# Substitutions in a minibinder against a Streptomyces signal peptidase I

Target sequence: MSAAAAVWWIKRTYVAVNVVGNSMEPTLRPGARVIVRRGAGRLKANDLVVIAEPDPITGWPQIGRPAPRSLDESPWNIKRAVGMPGDPMPVGSSQRGPVPPGHIAVKGDSVYSSDSRQFGPCPRDQILGRVVRVLRTRAPHNSARPEA

Starting binder sequence: DEEDVWLIIRYKDKDGNWQYYPPVPFLKSKQEIIVKSVIEEVIKNIDFKELEAYIIANGKATPYFKAKSK

The predicted pose of the binder on its target:
Amino acid sequence: MSAAAAVWWIKRTYVAVNVVGNSMEPTLRPGARVIVRRGAGRLKANDLVVIAEPDPITGWPQIGRPAPRSLDESPWNIKRAVGMPGDPMPVGSSQRGPVPPGHIAVKGDSVYSSDSRQFGPCPRDQILGRVVRVLRTRAPHNSARPEA
Amino acid sequence: DEEDVWLIIRYKDKDGNWQYYPPVPFLKSKQEIIVKSVIEEVIKNIDFKELEAYIIANGKATPYFKAKSK
Repeated sequence: MSAAAAVWWIKRTYVAVNVVGNSMEPTLRPGARVIVRRGAGRLKANDLVVIAEPDPITGWPQIGRPAPRSLDESPWNIKRAVGMPGDPMPVGSSQRGPVPPGHIAVKGDSVYSSDSRQFGPCPRDQILGRVVRVLRTRAPHNSARPEA
Repeated sequence: DEEDVWLIIRYKDKDGNWQYYPPVPFLKSKQEIIVKSVIEEVIKNIDFKELEAYIIANGKATPYFKAKSK
């Protein structure tokens, strides 16, 4: 395998994502940056996952396909996988369990989170991938001191 | 038969953009008291063109309340 092919494979498999919103506070604050391994495979309970932003009223589509052209510009959310297929829905859920096949239950760490508690299980086709590394937990301070 | 249900409130500001409040959980047995109180507090504190409230039960949203400014 050539070095160019290996670099291409790494860039295709891993993507850096900026966190928008406050649903994972205090774990991740707006402007946090994470490395995501693409794909819904190898998900485990308590993994951080990057998913399509749900409609704030109707949630995720029953069948849908995120098709981002630039993953850094997409309106993605980060949530915690709190239920795998067969698990109960998280406490406070409007829909009782168990989580059906082809879905996961997701919950933000913040009290402000819009997640599976309102909308029910998240379909796997809404999942970009799982967080494998946190580069920073919040926005860099605007303090690269413009006068330095 | 206690269910966790959720209140979603959004309003259209003067620029025409929808703004969303954090979801509010409540017990269905307390719906009239809690939902009315939350909606009244929101209306009192916000300039809006349109305001909509939805109840989410069993993963499904149902319209509950709509208002328009004059």

The target is a Streptomyces protein annotated as signal peptidase I/basic amino acid/polyamine antiporter, APA family, and this sequence may be a single domain of it. The site consists of target loop residues Pro56 to Thr58, Gly92 to Arg96 and Tyr112 to Ser114, together with helical residues Arg117 to Phe119. The 70-residue minibinder meets it with several strands and their adjoining loops.

All structures and outcomes here come from computation, not from measurement. Each variant is made from the best design so far, called the parent, and is compared with it.

## Asp4Ile

Asp4Ile, in the binder's first strand, is predicted to strengthen binding. Both side chains rest against target Gly92, while binder Pro23 loses contact with target Ser114. Glycine offers only backbone, which a nonpolar side chain can probably cover at less cost than a charged one that must shed water. This variant becomes the parent.

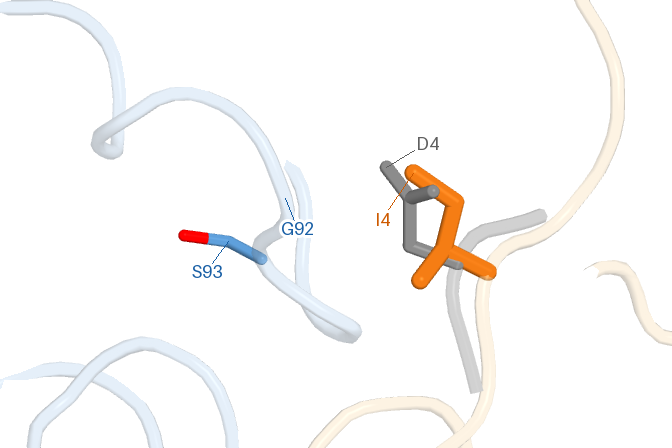
Asp4Ile beside target Gly92 and Ser93, with the old side chain in gray, the new one in orange and target residues in blue. Only one of the repeated predictions is pictured each time, with dashes for its possible hydrogen bonds; only those that persist from model to model count as bonds in the text.

## Arg10Ala

With Arg10Ala, further along the first strand, predicted affinity decreases sharply. The arginine only grazes target Ile57, and alanine makes no lasting contact. So small a change at the interface does not explain the loss, although the long side chain may support its neighbours in the binder. The parent keeps Arg10.

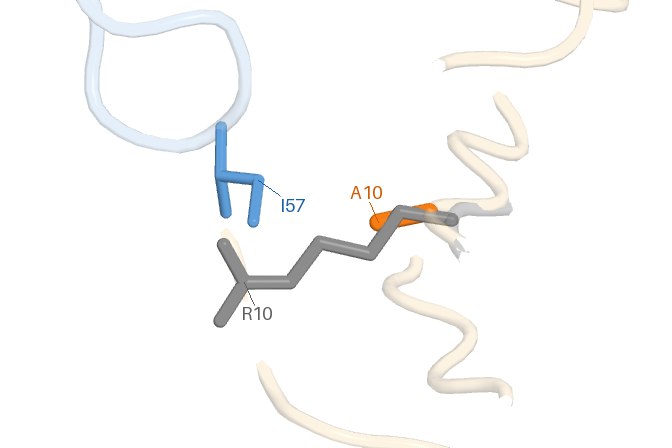
Arg10Ala near target Ile57.

## Trp6Phe and Ala61Ile

Combining Trp6Phe in the first strand with Ala61Ile in the fifth is expected to reduce affinity greatly. In the parent, Trp6 hydrogen-bonds to the target backbone at Gly92 and Arg117 and lies against Arg117 and Gln118, while binder Ala61 meets target Ile57.

The variant cannot be placed reliably on the target and is dropped. Phenylalanine lacks the indole NH donor, and isoleucine may crowd the space alanine fills, so either could be responsible.

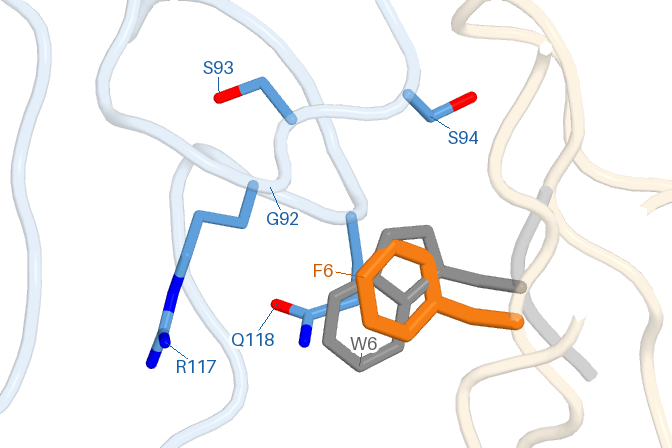
Trp6Phe among target Gly92, Ser94, Arg117 and Gln118.

## Tyr20Asn and Ala57Glu

Tyr20Asn in the second strand and Ala57Glu in the fourth are together predicted to weaken binding. The tyrosine covers target Pro56 and Ile57, whereas asparagine scarcely reaches Pro56. Binder residue 57 only brushes target Ser94 in either form.

Lost nonpolar coverage is the likelier cause, though the substitutions are not separated. New contacts from binder Trp6 to target Ser94 and binder Pro23 to target Ser114 do not compensate, and the parent stands.

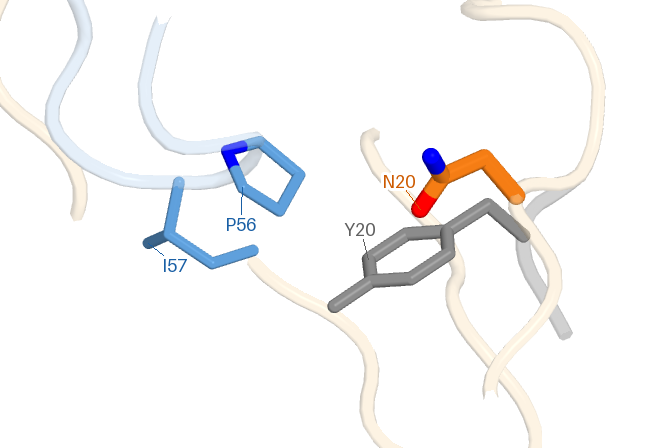
Tyr20Asn beside target Pro56 and Ile57.

## Asn58Gln

The binder loop substitution Asn58Gln leaves predicted affinity essentially unchanged. Its hydrogen bond with target Ser94 joins backbone to backbone and survives, which probably explains why a longer amide side chain is tolerated. Binder Pro23 also regains target Ser114 without evident benefit. The parent retains Asn58.

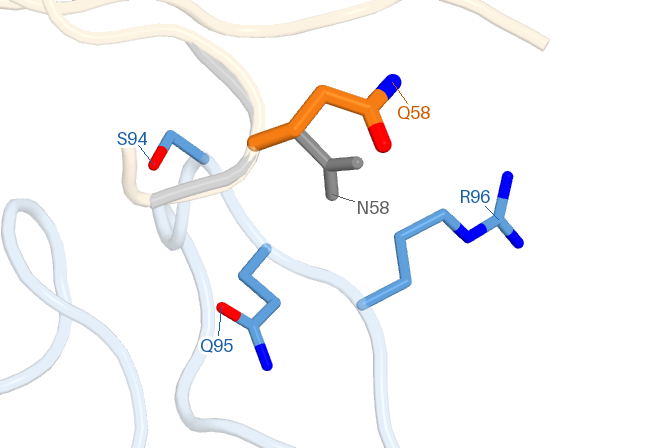
Asn58Gln alongside target Ser94, Gln95 and Arg96.

## Ile8Leu and Tyr54Phe

Ile8Leu and Tyr54Phe, in the first and fourth strands, are expected to reduce affinity. Both positions still touch target Ile57, but binder Tyr20 no longer does. Moving a branch point or removing a hydroxyl may be enough to disturb the cluster around this target side chain. Neither substitution is kept.

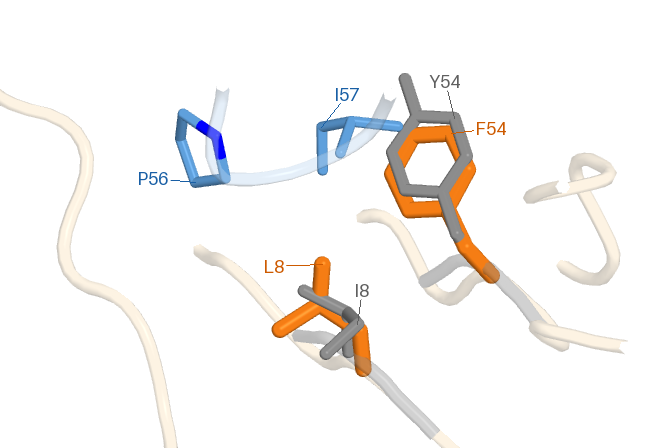
Ile8Leu and Tyr54Phe around target Pro56 and Ile57.

## Trp6Glu and Ile56Arg

When Trp6Glu is paired with Ile56Arg, predicted affinity decreases steeply. The parent's Ile56, in the fourth strand, sits against target Gln118 and Phe119, on the same helix that binder Trp6 contacts. No dependable bound arrangement emerges for the variant, which is discarded. Charged groups are probably poor replacements for these large nonpolar surfaces, but their individual costs are unknown.

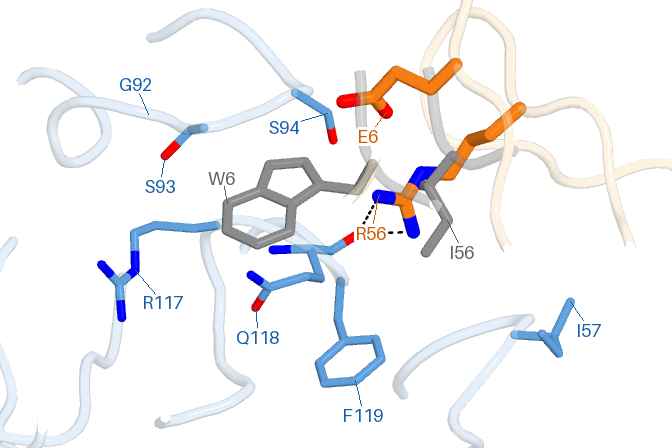
Trp6Glu and Ile56Arg with target Ile57, Gly92 to Ser94 and Arg117 to Phe119.

## Ile4Leu and Pro23Ala

The pair Ile4Leu and Pro23Ala is predicted to weaken binding severely. In the parent, Ile4 covers target Gly92 and the loop residue Pro23 leans on target Gln118. The variant's placement is too uncertain to assign contacts. Leucine changes the shape of one contact and alanine may loosen the loop, but this variant alone cannot apportion the loss. The parent is unchanged.

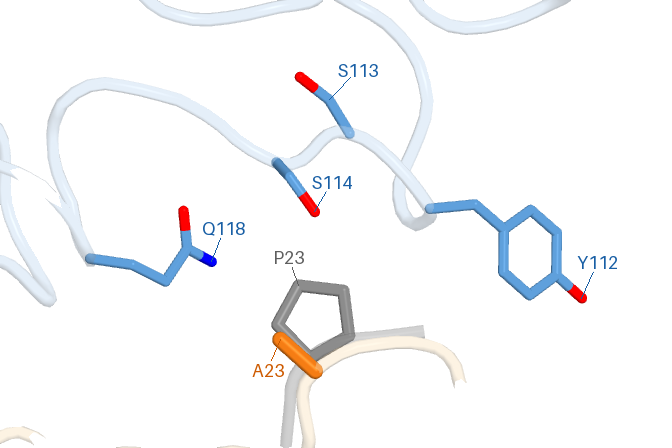
Pro23Ala near target Tyr112, Ser113, Ser114 and Gln118.

## Ile4Leu

On its own, Ile4Leu is expected to reduce affinity. Leucine still reaches target Gly92, and binder Pro23 gains target Ser114, so the contacts offer no clear explanation. Beta-branched isoleucine may simply suit the strand better, and it stays. The loss is smaller than in the preceding pair, suggesting that Pro23Ala adds a cost of its own there.

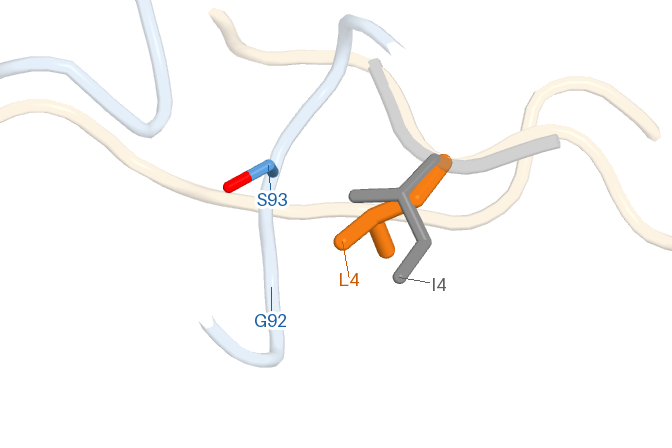
Ile4Leu beside target Gly92 and Ser93.

## Gly59Met

With Gly59Met in a binder loop, predicted affinity decreases greatly. The glycine backbone hydrogen-bonds to target Ser94, but the variant binds in a different modelled orientation, with methionine against target Lys11, outside the original site. The loop may need glycine's small size or its unusual backbone angles. The substitution is dropped.

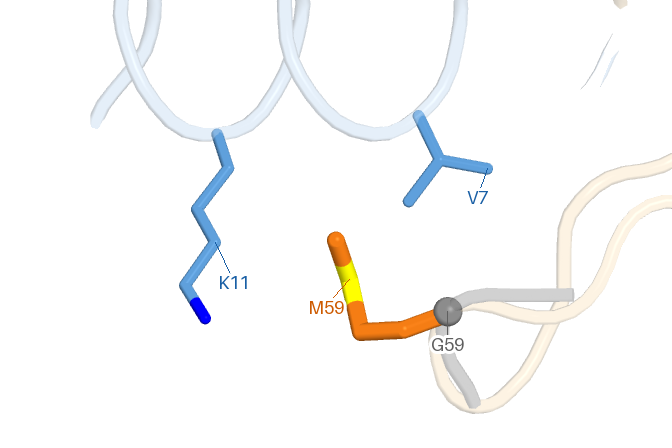
Gly59Met near target Val7 and Lys11, with the old binder superimposed on the new pose.

## Gly59Asp

Gly59Asp is predicted to weaken binding by a wide margin. The model settles on no trustworthy complex, so the fate of the bond to target Ser94 is unknown. Since a nonpolar and a charged side chain both fare badly, the likely problem is the loss of glycine itself. Gly59 remains in the parent.

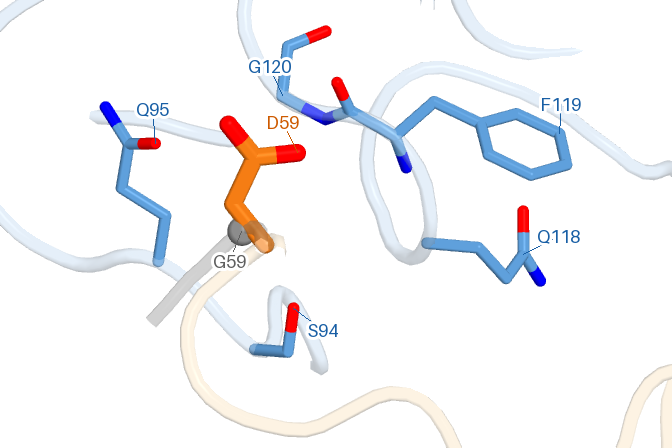
Gly59Asp among target Ser94, Gln95, Gln118 and Phe119.

## Tyr54Ile and Ala61Ile

Together, Tyr54Ile and Ala61Ile are expected to reduce affinity drastically. Both parent residues contact target Ile57, and the variant has no reliable binding geometry. Removing a ring at one position and adding bulk at the other may spoil the fit around that residue. Ala61Ile now appears in two large losses, though never alone, and neither substitution is carried forward.

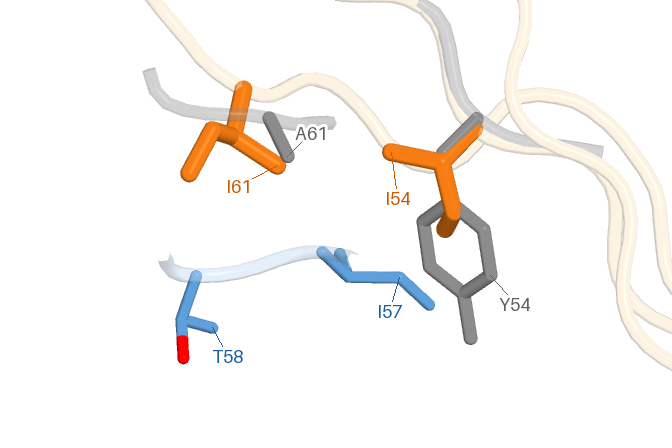
Tyr54Ile and Ala61Ile beside target Ile57 and Thr58.

## Pro23Asn and Ala61Asn

For Pro23Asn with Ala61Asn, predicted affinity decreases. Binder residue 23 trades its contact with target Gln118 for a hydrogen bond to target Ser114, and Asn61 stays against target Ile57. Elsewhere, binder Ile8 gains target Phe119 while binder Tyr20 loses target Ile57. The new bond may not repay a looser loop or a polar amide next to a nonpolar side chain. The parent stands.

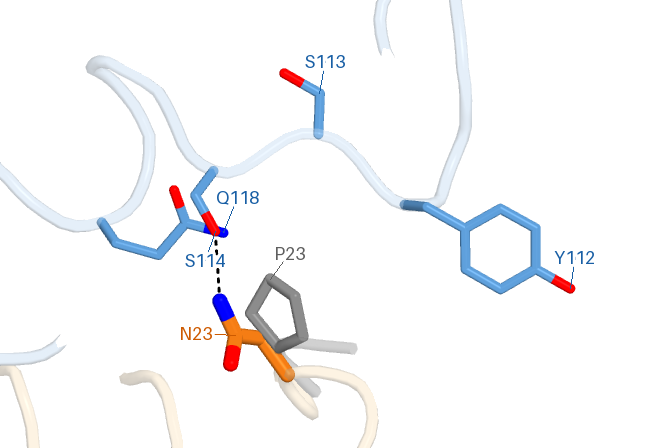
Pro23Asn facing target Tyr112, Ser113, Ser114 and Gln118.

## Asp1Tyr and Pro23Lys

Asp1Tyr at the binder's N terminus, combined with Pro23Lys, is predicted to weaken binding. Tyrosine lies against target Arg96, which aspartate only skims, and lysine hydrogen-bonds to target Ser114 while touching both it and Gln118. Again binder Ile8 gains target Phe119 and binder Tyr20 loses target Ile57. This shared shift suggests that Pro23 helps position the strand carrying Tyr20, although both variants contain a second substitution. The pair is set aside.

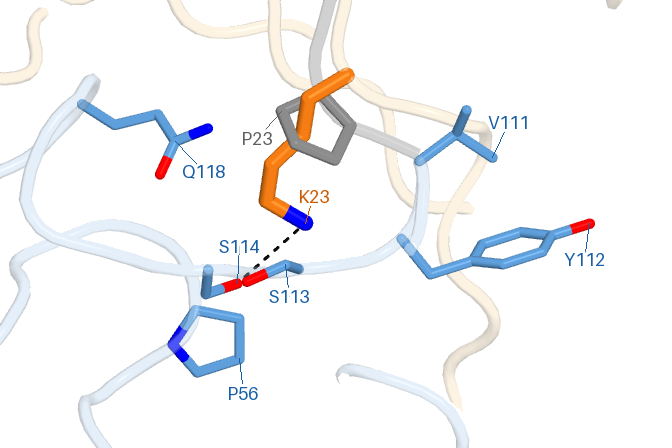
Pro23Lys with target Pro56, Tyr112, Ser114 and Gln118.

## Pro25Gly and Ala61Pro

Pro25Gly in the third strand and Ala61Pro in the fifth are expected to enhance affinity. Binder residue 25 has no persistent target contact in either form, while Pro61 keeps target Ile57 and also reaches target Thr58. The compact ring plausibly extends the contact surface and stiffens the backbone, but an indirect contribution from Gly25 cannot be excluded. Both substitutions join Ile4 in the new parent.

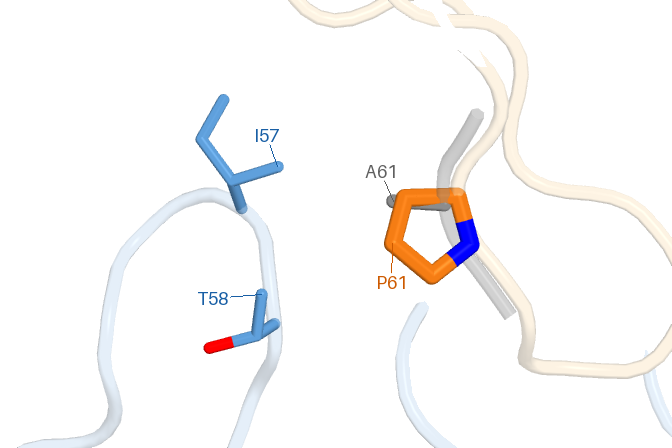
Ala61Pro beside target Ile57 and Thr58.

## Ile56Gln

With Ile56Gln, predicted affinity decreases sharply. Glutamine keeps the contact with target Gln118 and adds a hydrogen bond to the backbone of target Ile57, but it loses target Phe119. Nonpolar packing against that ring appears to be worth much more than the new polar bond. The parent keeps Ile56.

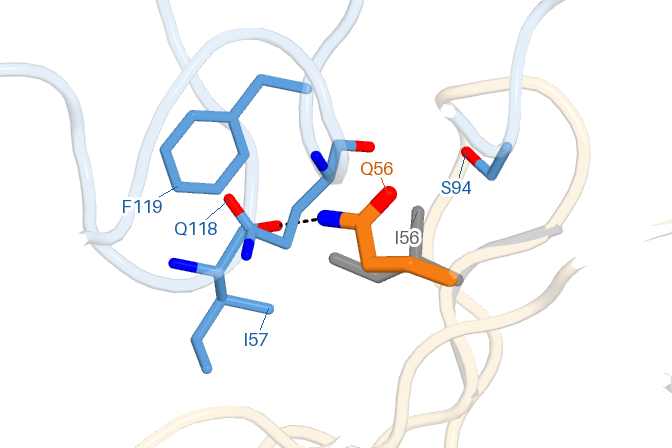
Ile56Gln among target Ile57, Ser94, Gln118 and Phe119.

## Phe26Met and Val35Ser

Phe26Met in the third strand and Val35Ser in the first helix are predicted to weaken binding. Neither position engages the target consistently, before or after, yet binder Tyr20 loses target Ile57. The effect is probably indirect, through altered packing within the binder. Neither substitution is retained.

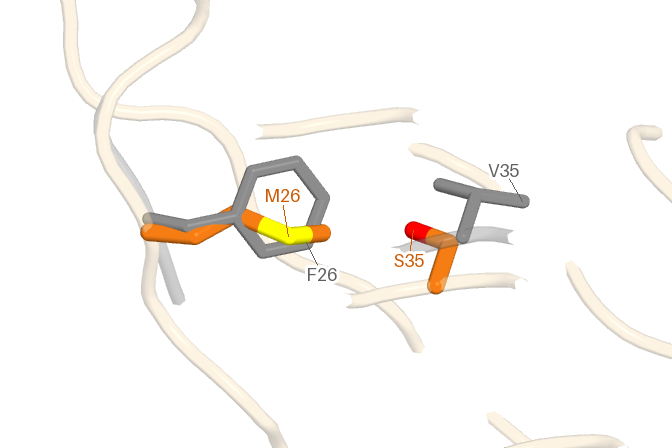
Phe26Met and Val35Ser, with no target residue close enough to be drawn.

## The resulting design

Best binder sequence: DEEIVWLIIRYKDKDGNWQYYPPVGFLKSKQEIIVKSVIEEVIKNIDFKELEAYIIANGKPTPYFKAKSK

This design carries Asp4Ile, Pro25Gly and Ala61Pro, and is predicted to bind much more strongly than the starting binder. Its interface is modelled with confidence and includes a hydrogen bond from the backbone of binder Asp1 to target Arg96.

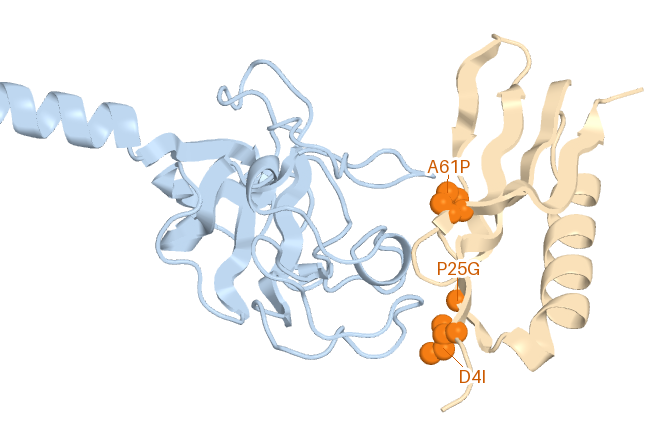
The final complex, with the target in pale blue, the binder in pale orange and side chains that differ from the start as orange spheres.

## What this target wants from a binder

The predictions favor closely fitted, largely nonpolar cover for target Pro56, Ile57 and Thr58. The binder supplies it with aromatic Tyr20 and Tyr54 and a compact residue at 61, best seen as proline accompanied by Gly25. Every variant seen to lose the contact between binder residue 20 and target Ile57 has lower predicted affinity.

At the target helix and the Gly92 to Arg96 loop, they favor hydrophobic binder Ile56 against target Phe119, isoleucine over leucine or aspartate at binder position 4, and binder Trp6 for its ring and hydrogen-bond donor, although Trp6 is only replaced in pairs. Target Ser94 is held through the binder's backbone, where position 58 accepts asparagine or glutamine and position 59 favors glycine. Binder Pro22 and Pro23 rest against target Tyr112 and Gln118, respectively.

The predictions argue against adding a side chain at binder position 59 and against trading Ile56 or Pro23 for a polar residue, even when a hydrogen bond results. They also favor keeping binder Arg10 and the Phe26 and Val35 pair, which appear to matter despite making little or no contact with the target.